# Mutations in a minibinder against a Micromonosporaceae ANTAR domain-containing protein

The target was an ANTAR domain-containing protein from Micromonosporaceae.

Target sequence: MYGSPEQALYVLDQAADVRARADVTWRSAIRQALASKASIDQIADRAHTTVEQILAIVATPPQAPKSESPRSGGCFPRNAGRW

Starting binder sequence: MSLEELAARLIRIAREVMKAKDAERAVREGKRLIRRLINEAASEYPPYIAGQLYQIQEEWYIILDLIREKLLAQ

This is the structural model for those sequences.
């Protein structure tokens, strides 16, 4: 079966989704490396980014996939949100 | 202050520290500014958001320490 425009766009949609999920992991890994006190130049080199981009990432609250986590994990919260 | 404005100010502080002639003084002053900015912003948000801002504060102290080490190694 050879590619059609519709099939190509479908593959593109899948690739974009994979890239978006990898981006979340990548940003989280940068924060973890900073928390471990790795050199900022090493972090930039290993992440294939710049010090400026690292600053931009860390200047905002973490954007973990929280919108799913409290609900999708099953039937807890066990009163952890109770204070 | 908006979270967007806070982010811009944090980035500006790091940029000024990176340009500084006296790395030790610049980092010390930068940490004081960061603490003031975070405290001011956190007072305007619910505890959940304020907690994330204090996490950012800790991360930015680390960033400034790493910048100091980079400047002193030149």
């Amino acid at each position: 079966m050879y590619g059609s425009p519709e099939q190509a766009l479908y593959v593109l949609d899948q690739a974009a989704d994979v890239r978006a999920r990898a981006d979340v992991t990548w940003r989280s890994a940068i924060r973890q490396a900073l928390a471990s006190k790795a050199s900022i130049d090493q972090i930039a080199d290993r992440a294939h980014t710049t010090v400026e981009q690292i600053l931009a990432i860390v200047a905002t609250p973490p954007q973990a996939p929280k919108s799913e986590s409290p609900r999708s994990g099953g039937c807890f919260p066990r009163n952890a949100g109770r204070w | 202050m908006s979270l967007e404005e806070l982010a811009a100010r944090l980035i500006r502080i790091a940029r000024e520290v990176m340009k500084a002639k006296d790395a030790e003084r610049a980092v010390r002053e930068g940490k004081r500014l960061i603490r003031r900015l975070i405290n001011e912003a956190a007072s305007e948000y619910p505890p959940y958001i304020a907690g994330q801002l204090y996490q950012i504060q800790e991360e930015w102290y680390i960033i400034l320490d790493l910048i100091r080490e980079k400047l002193l190694a030149q």

All structures and binding outcomes described here were computed predictions, and none was measured experimentally.

## Binder helices 1 and 3 opposite target Ala59, Glu52 and Arg31

The predicted effect of mutating binder alanine 7 to isoleucine was strongly detrimental. Ala7, in helix 1, had rested against target Ala59, and the variant could not be placed reliably on the target. The branched side chain was probably too large for so close an approach. The starting design remained the reference, the best design so far and the one on which each new mutation was made.

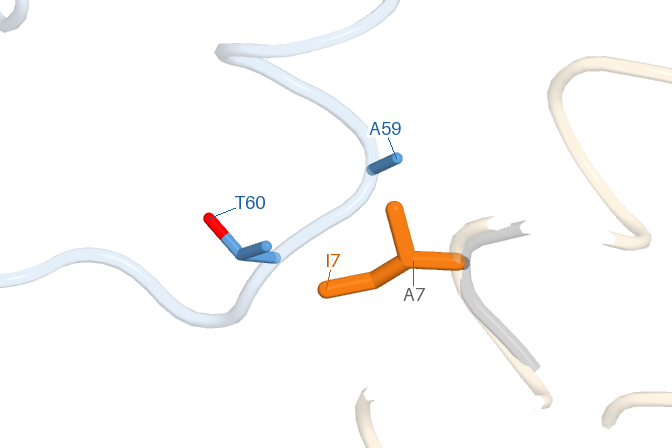
Alanine 7 to isoleucine, overlaid on the earlier pose, with the old side chain in gray, the new one in orange, and target Ala59 and Thr60 in blue. Throughout, dashed lines are the polar contacts of just the one model drawn; the discussion ignores those that don't recur across predictions.

Predicted binding after mutation of arginine 15 to lysine was about the same. Lysine kept the positive charge at this helix 1 position and preserved the salt bridge to target Glu52. Elsewhere, binder Leu10 gained packing against target Ala59, while binder Leu66 and Lys70 lost packing against target Ala38 and Asp41, respectively. The mutation was not retained.

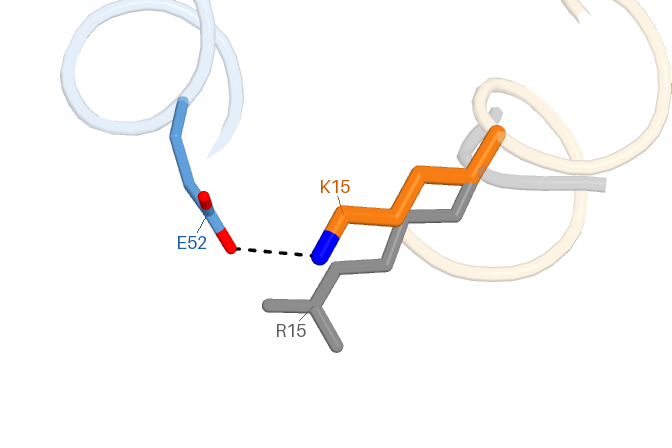
Arginine 15 to lysine, beside target Glu52.

The glutamate 59 to glutamine variant was predicted to bind worse and was dropped. Binder Glu59, in helix 3, had formed a salt bridge with target Arg31 and lain against target Val58. Glutamine touched Arg31 and hydrogen-bonded to its backbone but no longer met Val58, and binder Leu66 lost contact with target Ala38. The neutral amide apparently gained too little to replace what it gave up.

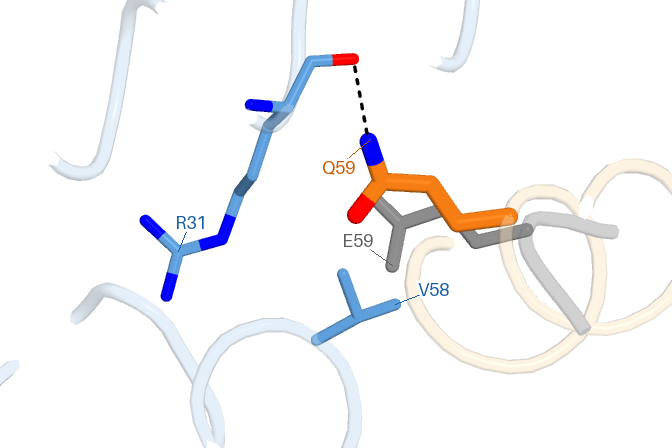
Glutamate 59 to glutamine, with target Arg31 and Val58.

Mutating methionine 18 to leucine gave essentially no predicted change from the reference and was not adopted. Met18, in helix 1, had only grazed target Val51, Glu52 and Leu55, and leucine grazed Val51 alone. Exchanging hydrophobic residues at the margin of the interface seemed to matter little.

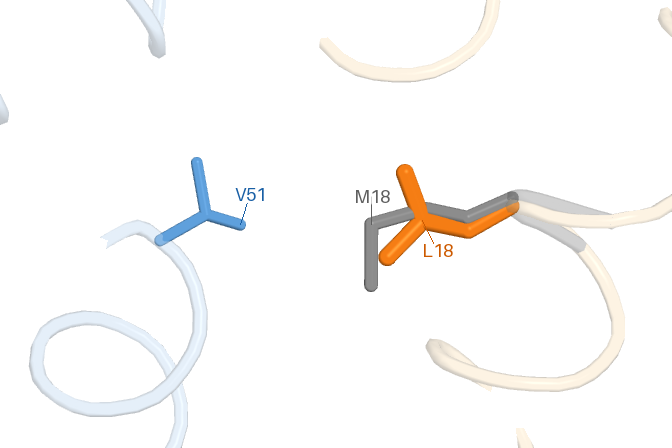
Methionine 18 to leucine near target Val51, with the old binder overlaid on the new pose.

Applied to this binder, glutamate 59 to valine was predicted to be highly detrimental. No dependable bound arrangement emerged, and the reference stood. Valine cannot form the salt bridge to target Arg31, and its short, β-branched side chain, which is less suited to helices, may have offered no useful packing in exchange.

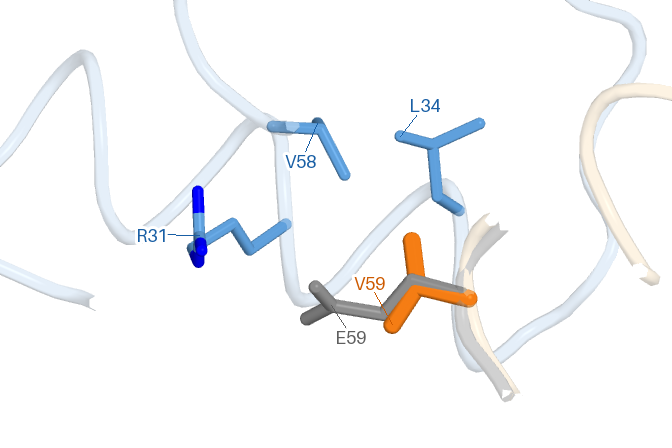
Glutamate 59 to valine, overlaid on the earlier pose, with target Arg31, Leu34 and Val58.

Modelled binding after mutation of glutamate 59 to arginine fell far below the reference. The placement of the binder again became uncertain, and the variant was discarded. Reversing the charge set a long, positive side chain opposite target Arg31, plausibly turning attraction into repulsion.

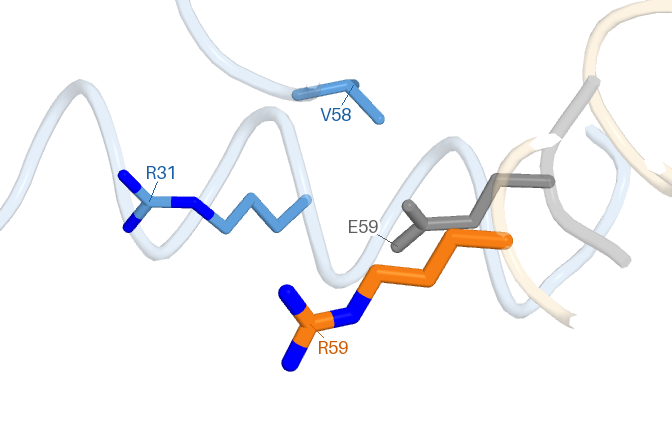
Glutamate 59 to arginine, with target Arg31 and Val58.

The computed effect of arginine 15 to glutamine was roughly neutral, leaving the reference unchanged. Glutamine gave up the salt bridge to target Glu52 and made no persistent target contact. This suggested that the charge pair at position 15 had contributed little.

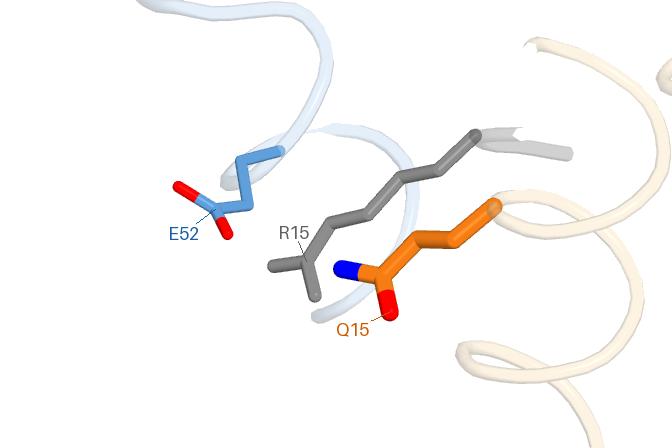
Arginine 15 to glutamine, beside target Glu52.

Predicted binding after mutation of arginine 15 to histidine was stronger, and this variant became the reference. In place of the salt bridge, His15 hydrogen-bonded to target Glu52 and lay against it. Binder Leu10 also gained contact with target Ala59, as did binder Gln52 with target Pro62. Since lysine and glutamine had made little difference, the benefit may have come from the fit of the compact polar ring rather than from charge.

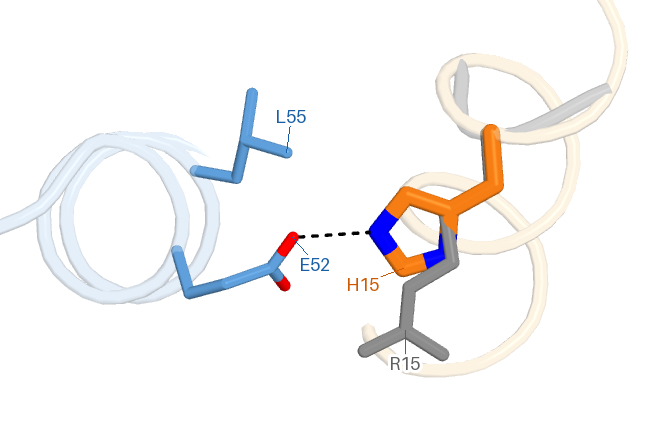
Arginine 15 to histidine near target Glu52 and Leu55, with the old binder overlaid on the new pose.

## Binder helix 3 along the target's helices and loops

The glutamate 59 to tryptophan variant was predicted to bind far worse and was rejected. Tryptophan still touched target Arg31 but lost both the salt bridge and the packing against target Val58. New contacts from binder Ile11 to target Ala56 and from binder Ile56 to target Ala59 did not compensate. The bulky indole may have been unable to settle into the adjacent hydrophobic surface.

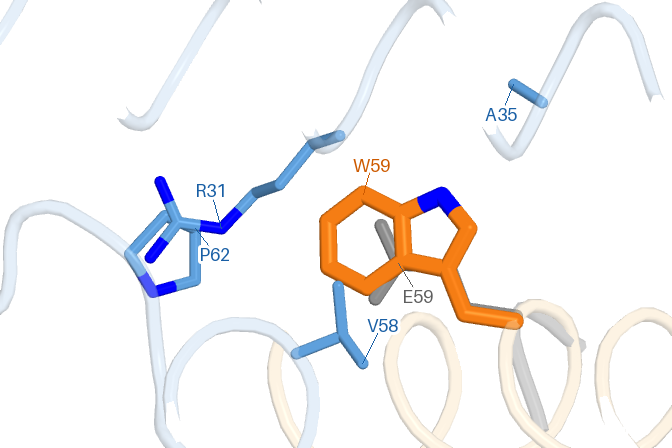
Glutamate 59 to tryptophan, with target Arg31, Ala35, Val58 and Pro62.

Mutating isoleucine 56 to leucine left predicted binding about level with the reference, so isoleucine stayed. Leucine kept the contacts with target loop residues Thr60 and Pro61 and added target Ala59. However, binder Leu10, Gln52 and Ile63 lost contact with target Ala59, Pro62 and Leu55, respectively. A hydrophobic residue of the same size appeared acceptable, with gains and losses roughly cancelling.

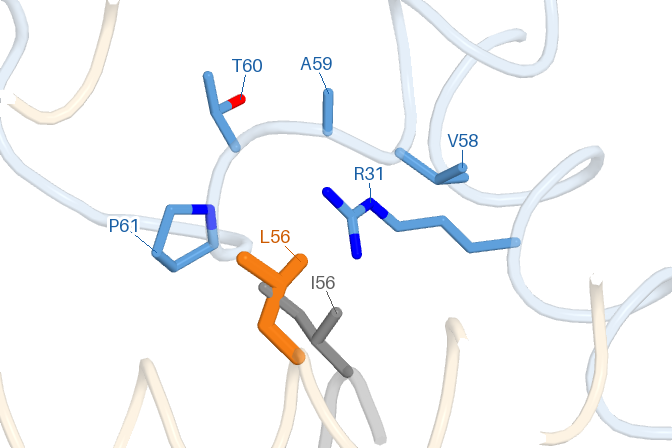
Isoleucine 56 to leucine, with target Val58, Ala59, Thr60 and Pro61.

Leucine 66 to glutamine was predicted to benefit binding and was carried forward with His15. Leu66 had rested against target loop residues Lys37 and Ala38. Glutamine instead hydrogen-bonded to the backbone of target Ala38 and Ile40 and touched Ser39 between them. Loops often leave backbone groups available, which probably suited an amide better than a hydrocarbon. Binder Ile62 also gained contact with target Leu34 and Lys37, while binder Ala14 and His15 lost packing against target Leu55 and Glu52, respectively.

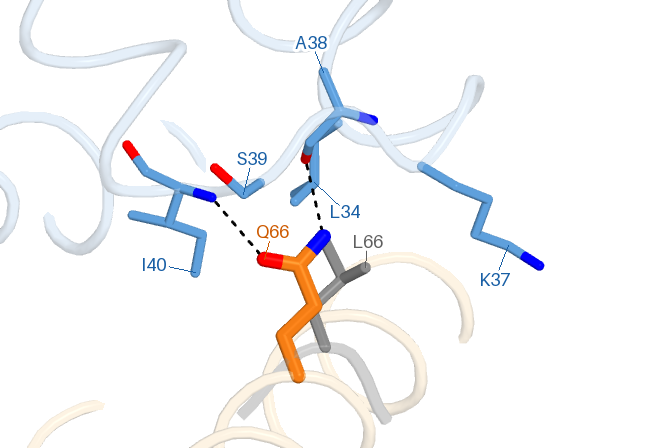
Leucine 66 to glutamine, with target Leu34, Lys37, Ala38, Ser39 and Ile40.

Modelled binding after mutation of glutamate 59 to aspartate moved neither clearly up nor down, and glutamate was kept. The shorter acid lost the salt bridge to target Arg31 but lay against target Leu34 and Val58. Binder Ile56 and Ile62 gained contact with target Ala59 and Ala35, respectively, while binder Trp60 lost its hydrogen bond to the backbone of target Val58. In this background, packing seemed able to substitute for the salt bridge.

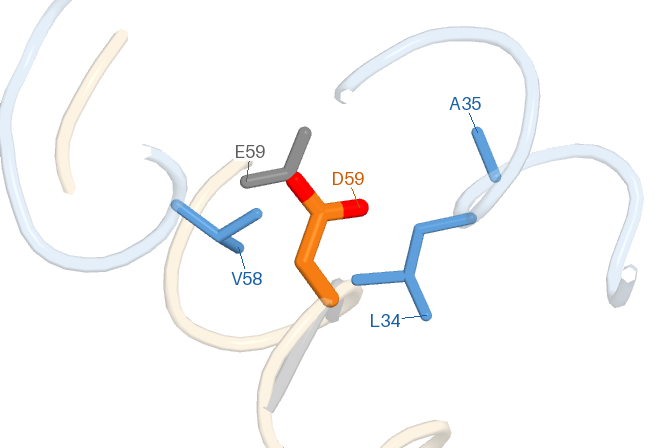
Glutamate 59 to aspartate near target Leu34, Ala35 and Val58, with the old binder overlaid on the new pose.

The predicted effect of isoleucine 62 to alanine was severely detrimental, and the mutation was dropped. Ile62 had leaned on target Leu34 and Lys37, and without it the complex had no well-defined arrangement. A methyl group was probably too short to cover the leucine and the aliphatic part of the lysine.

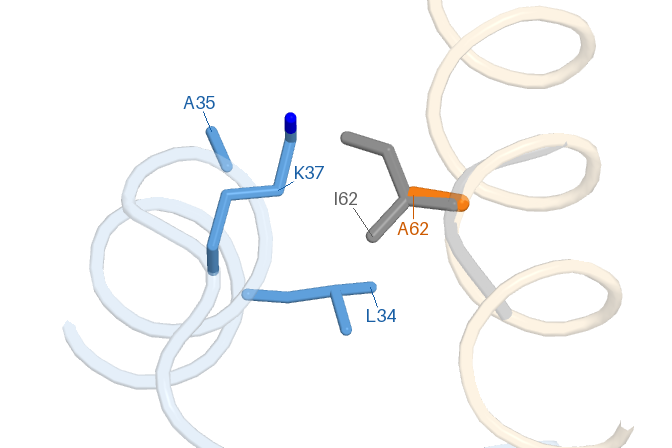
Isoleucine 62 to alanine, overlaid on the earlier pose, with target Leu34, Ala35 and Lys37.

## The surfaces around target Ala59 and Leu34

Predicted binding after mutation of alanine 7 to leucine was much weaker, so alanine remained. Where Ala7 had sat against target Ala59, leucine yielded no trustworthy placement of the binder. Leucine suits helices well yet fared as isoleucine had, which pointed to lack of space as the shared cause.

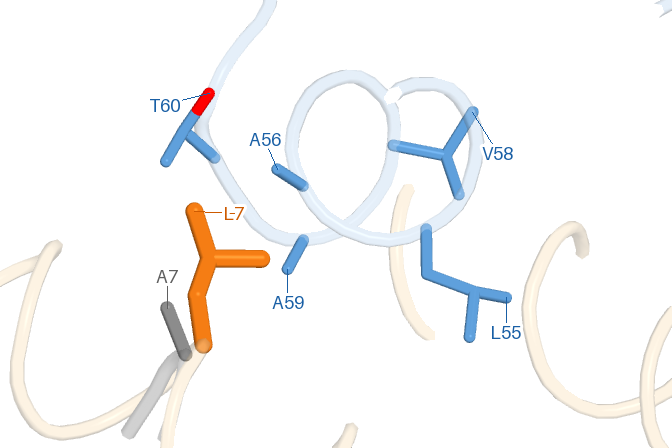
Alanine 7 to leucine, overlaid on the earlier pose, with target Leu55, Ala56, Val58, Ala59 and Thr60.

The glutamate 59 to tyrosine variant was predicted to bind better and became the reference, retaining His15 and Gln66. Tyrosine exchanged the salt bridge for packing across target Arg31, Leu34, Ala35 and Val58. Binder Ile56 gained contact with target Ala59, and binder Ile62 with target Ala35. Binder Leu10 lost contact with target Ala59, and binder Trp60 lost its hydrogen bond to the target Val58 backbone. The single aromatic ring apparently fitted a largely nonpolar patch that tryptophan had missed, although tryptophan had been tested before Gln66 was present.

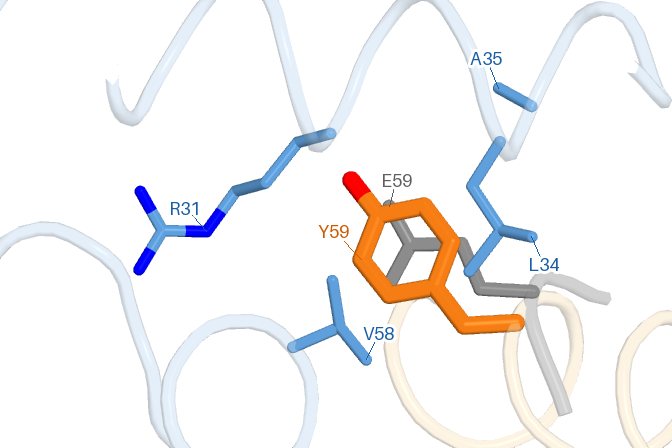
Glutamate 59 to tyrosine, with target Arg31, Leu34, Ala35 and Val58.

## The flanks of the helix 3 interface and the preceding loop

Mutating lysine 70 to phenylalanine produced no appreciable predicted change from the reference and was not adopted. Lys70, late in helix 3, had formed a salt bridge with target Asp41, whereas phenylalanine found no lasting partner on the target. That charge pair therefore appeared dispensable.

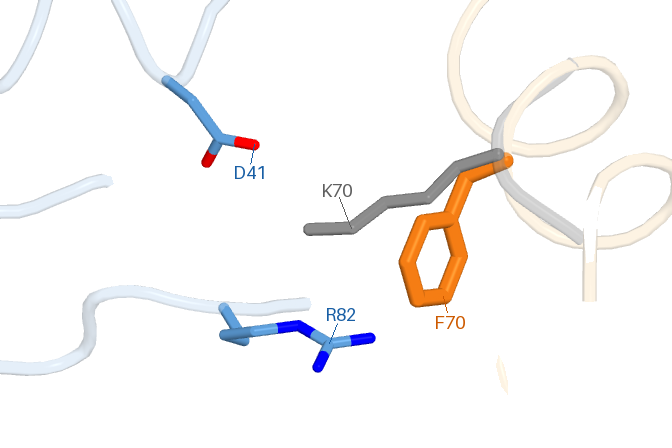
Lysine 70 to phenylalanine, with target Asp41 and Arg82.

Applied to the same reference, lysine 70 to proline was predicted to be very harmful and was discarded. Proline also lost the salt bridge to target Asp41 without replacing it, so contacts did not explain the difference from phenylalanine. It lacks a backbone amide hydrogen and probably distorted helix 3, about a turn from binder Gln66.

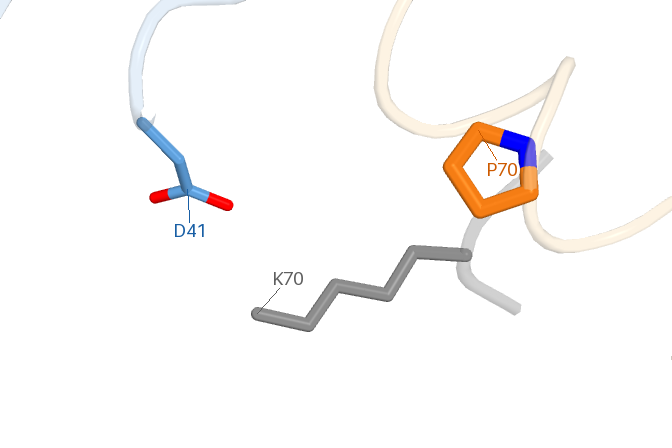
Lysine 70 to proline, beside target Asp41.

Modelled binding after mutation of isoleucine 56 to tryptophan dropped steeply, and the reference was kept. Ile56 had fitted against target Ala59, Thr60 and Pro61, but the variant's position on the target was left unresolved. Because leucine had been tolerated, excess bulk was the likely cause.

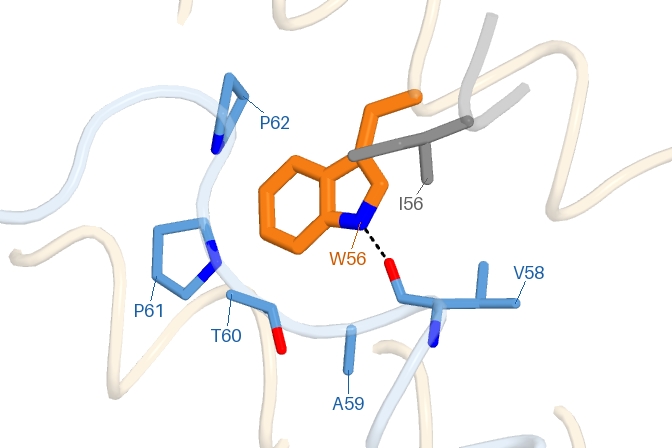
Isoleucine 56 to tryptophan, with target Val58, Ala59, Thr60, Pro61 and Pro62.

The predicted effect of proline 46 to threonine was about neutral, and the mutation was not retained. Neither residue at this binder loop position engaged the target consistently, which probably explained the tolerance.

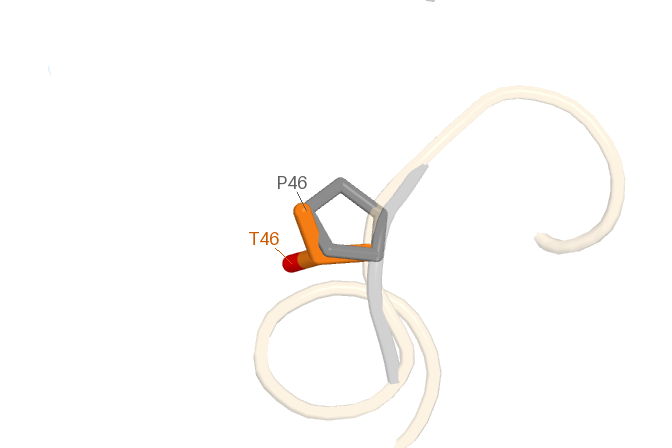
Proline 46 to threonine, with the old binder overlaid on the new pose and no target residue near enough to draw.

## The interface as a whole

The best design combined arginine 15 to histidine, leucine 66 to glutamine and glutamate 59 to tyrosine. It was predicted to bind far better than the starting design, and its interface was modelled with confidence.

Final binder sequence: MSLEELAARLIRIAHEVMKAKDAERAVREGKRLIRRLINEAASEYPPYIAGQLYQIQEYWYIILDQIREKLLAQ

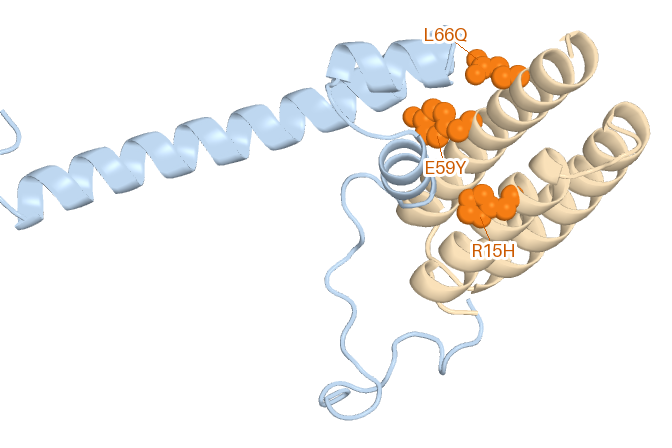
The final complex, with the target in pale blue, the binder in pale orange, and side chains that differ from the start as orange spheres.

The predictions favored a largely hydrophobic face built from binder helices 1 and 3. They preferred a small residue at position 7 against target Ala59, a medium aliphatic residue at 56 against target Ala59 to Pro61, and isoleucine over alanine at 62 against target Leu34, Ala35 and Lys37. At binder position 59, tyrosine did best, spanning target Arg31, Leu34, Ala35 and Val58, with the acidic residues next. Binder Ile11, Trp60 and Ile63 gathered around target Leu55, and binder Leu3, Ile49 and Gln52 met the target's proline-rich loop, but none of these was varied.

Among polar contacts, the predictions favored histidine at 15, hydrogen-bonded to target Glu52, and glutamine at 66, hydrogen-bonded to the backbone of target Ala38 and Ile40. Salt bridges from positions 15 and 70 could be lost at little predicted cost. The binder substitutions that the predictions disfavored were larger aliphatic residues at 7, tryptophan at 56, truncation to alanine at 62, proline at 70, and glutamine, valine, arginine or tryptophan at 59.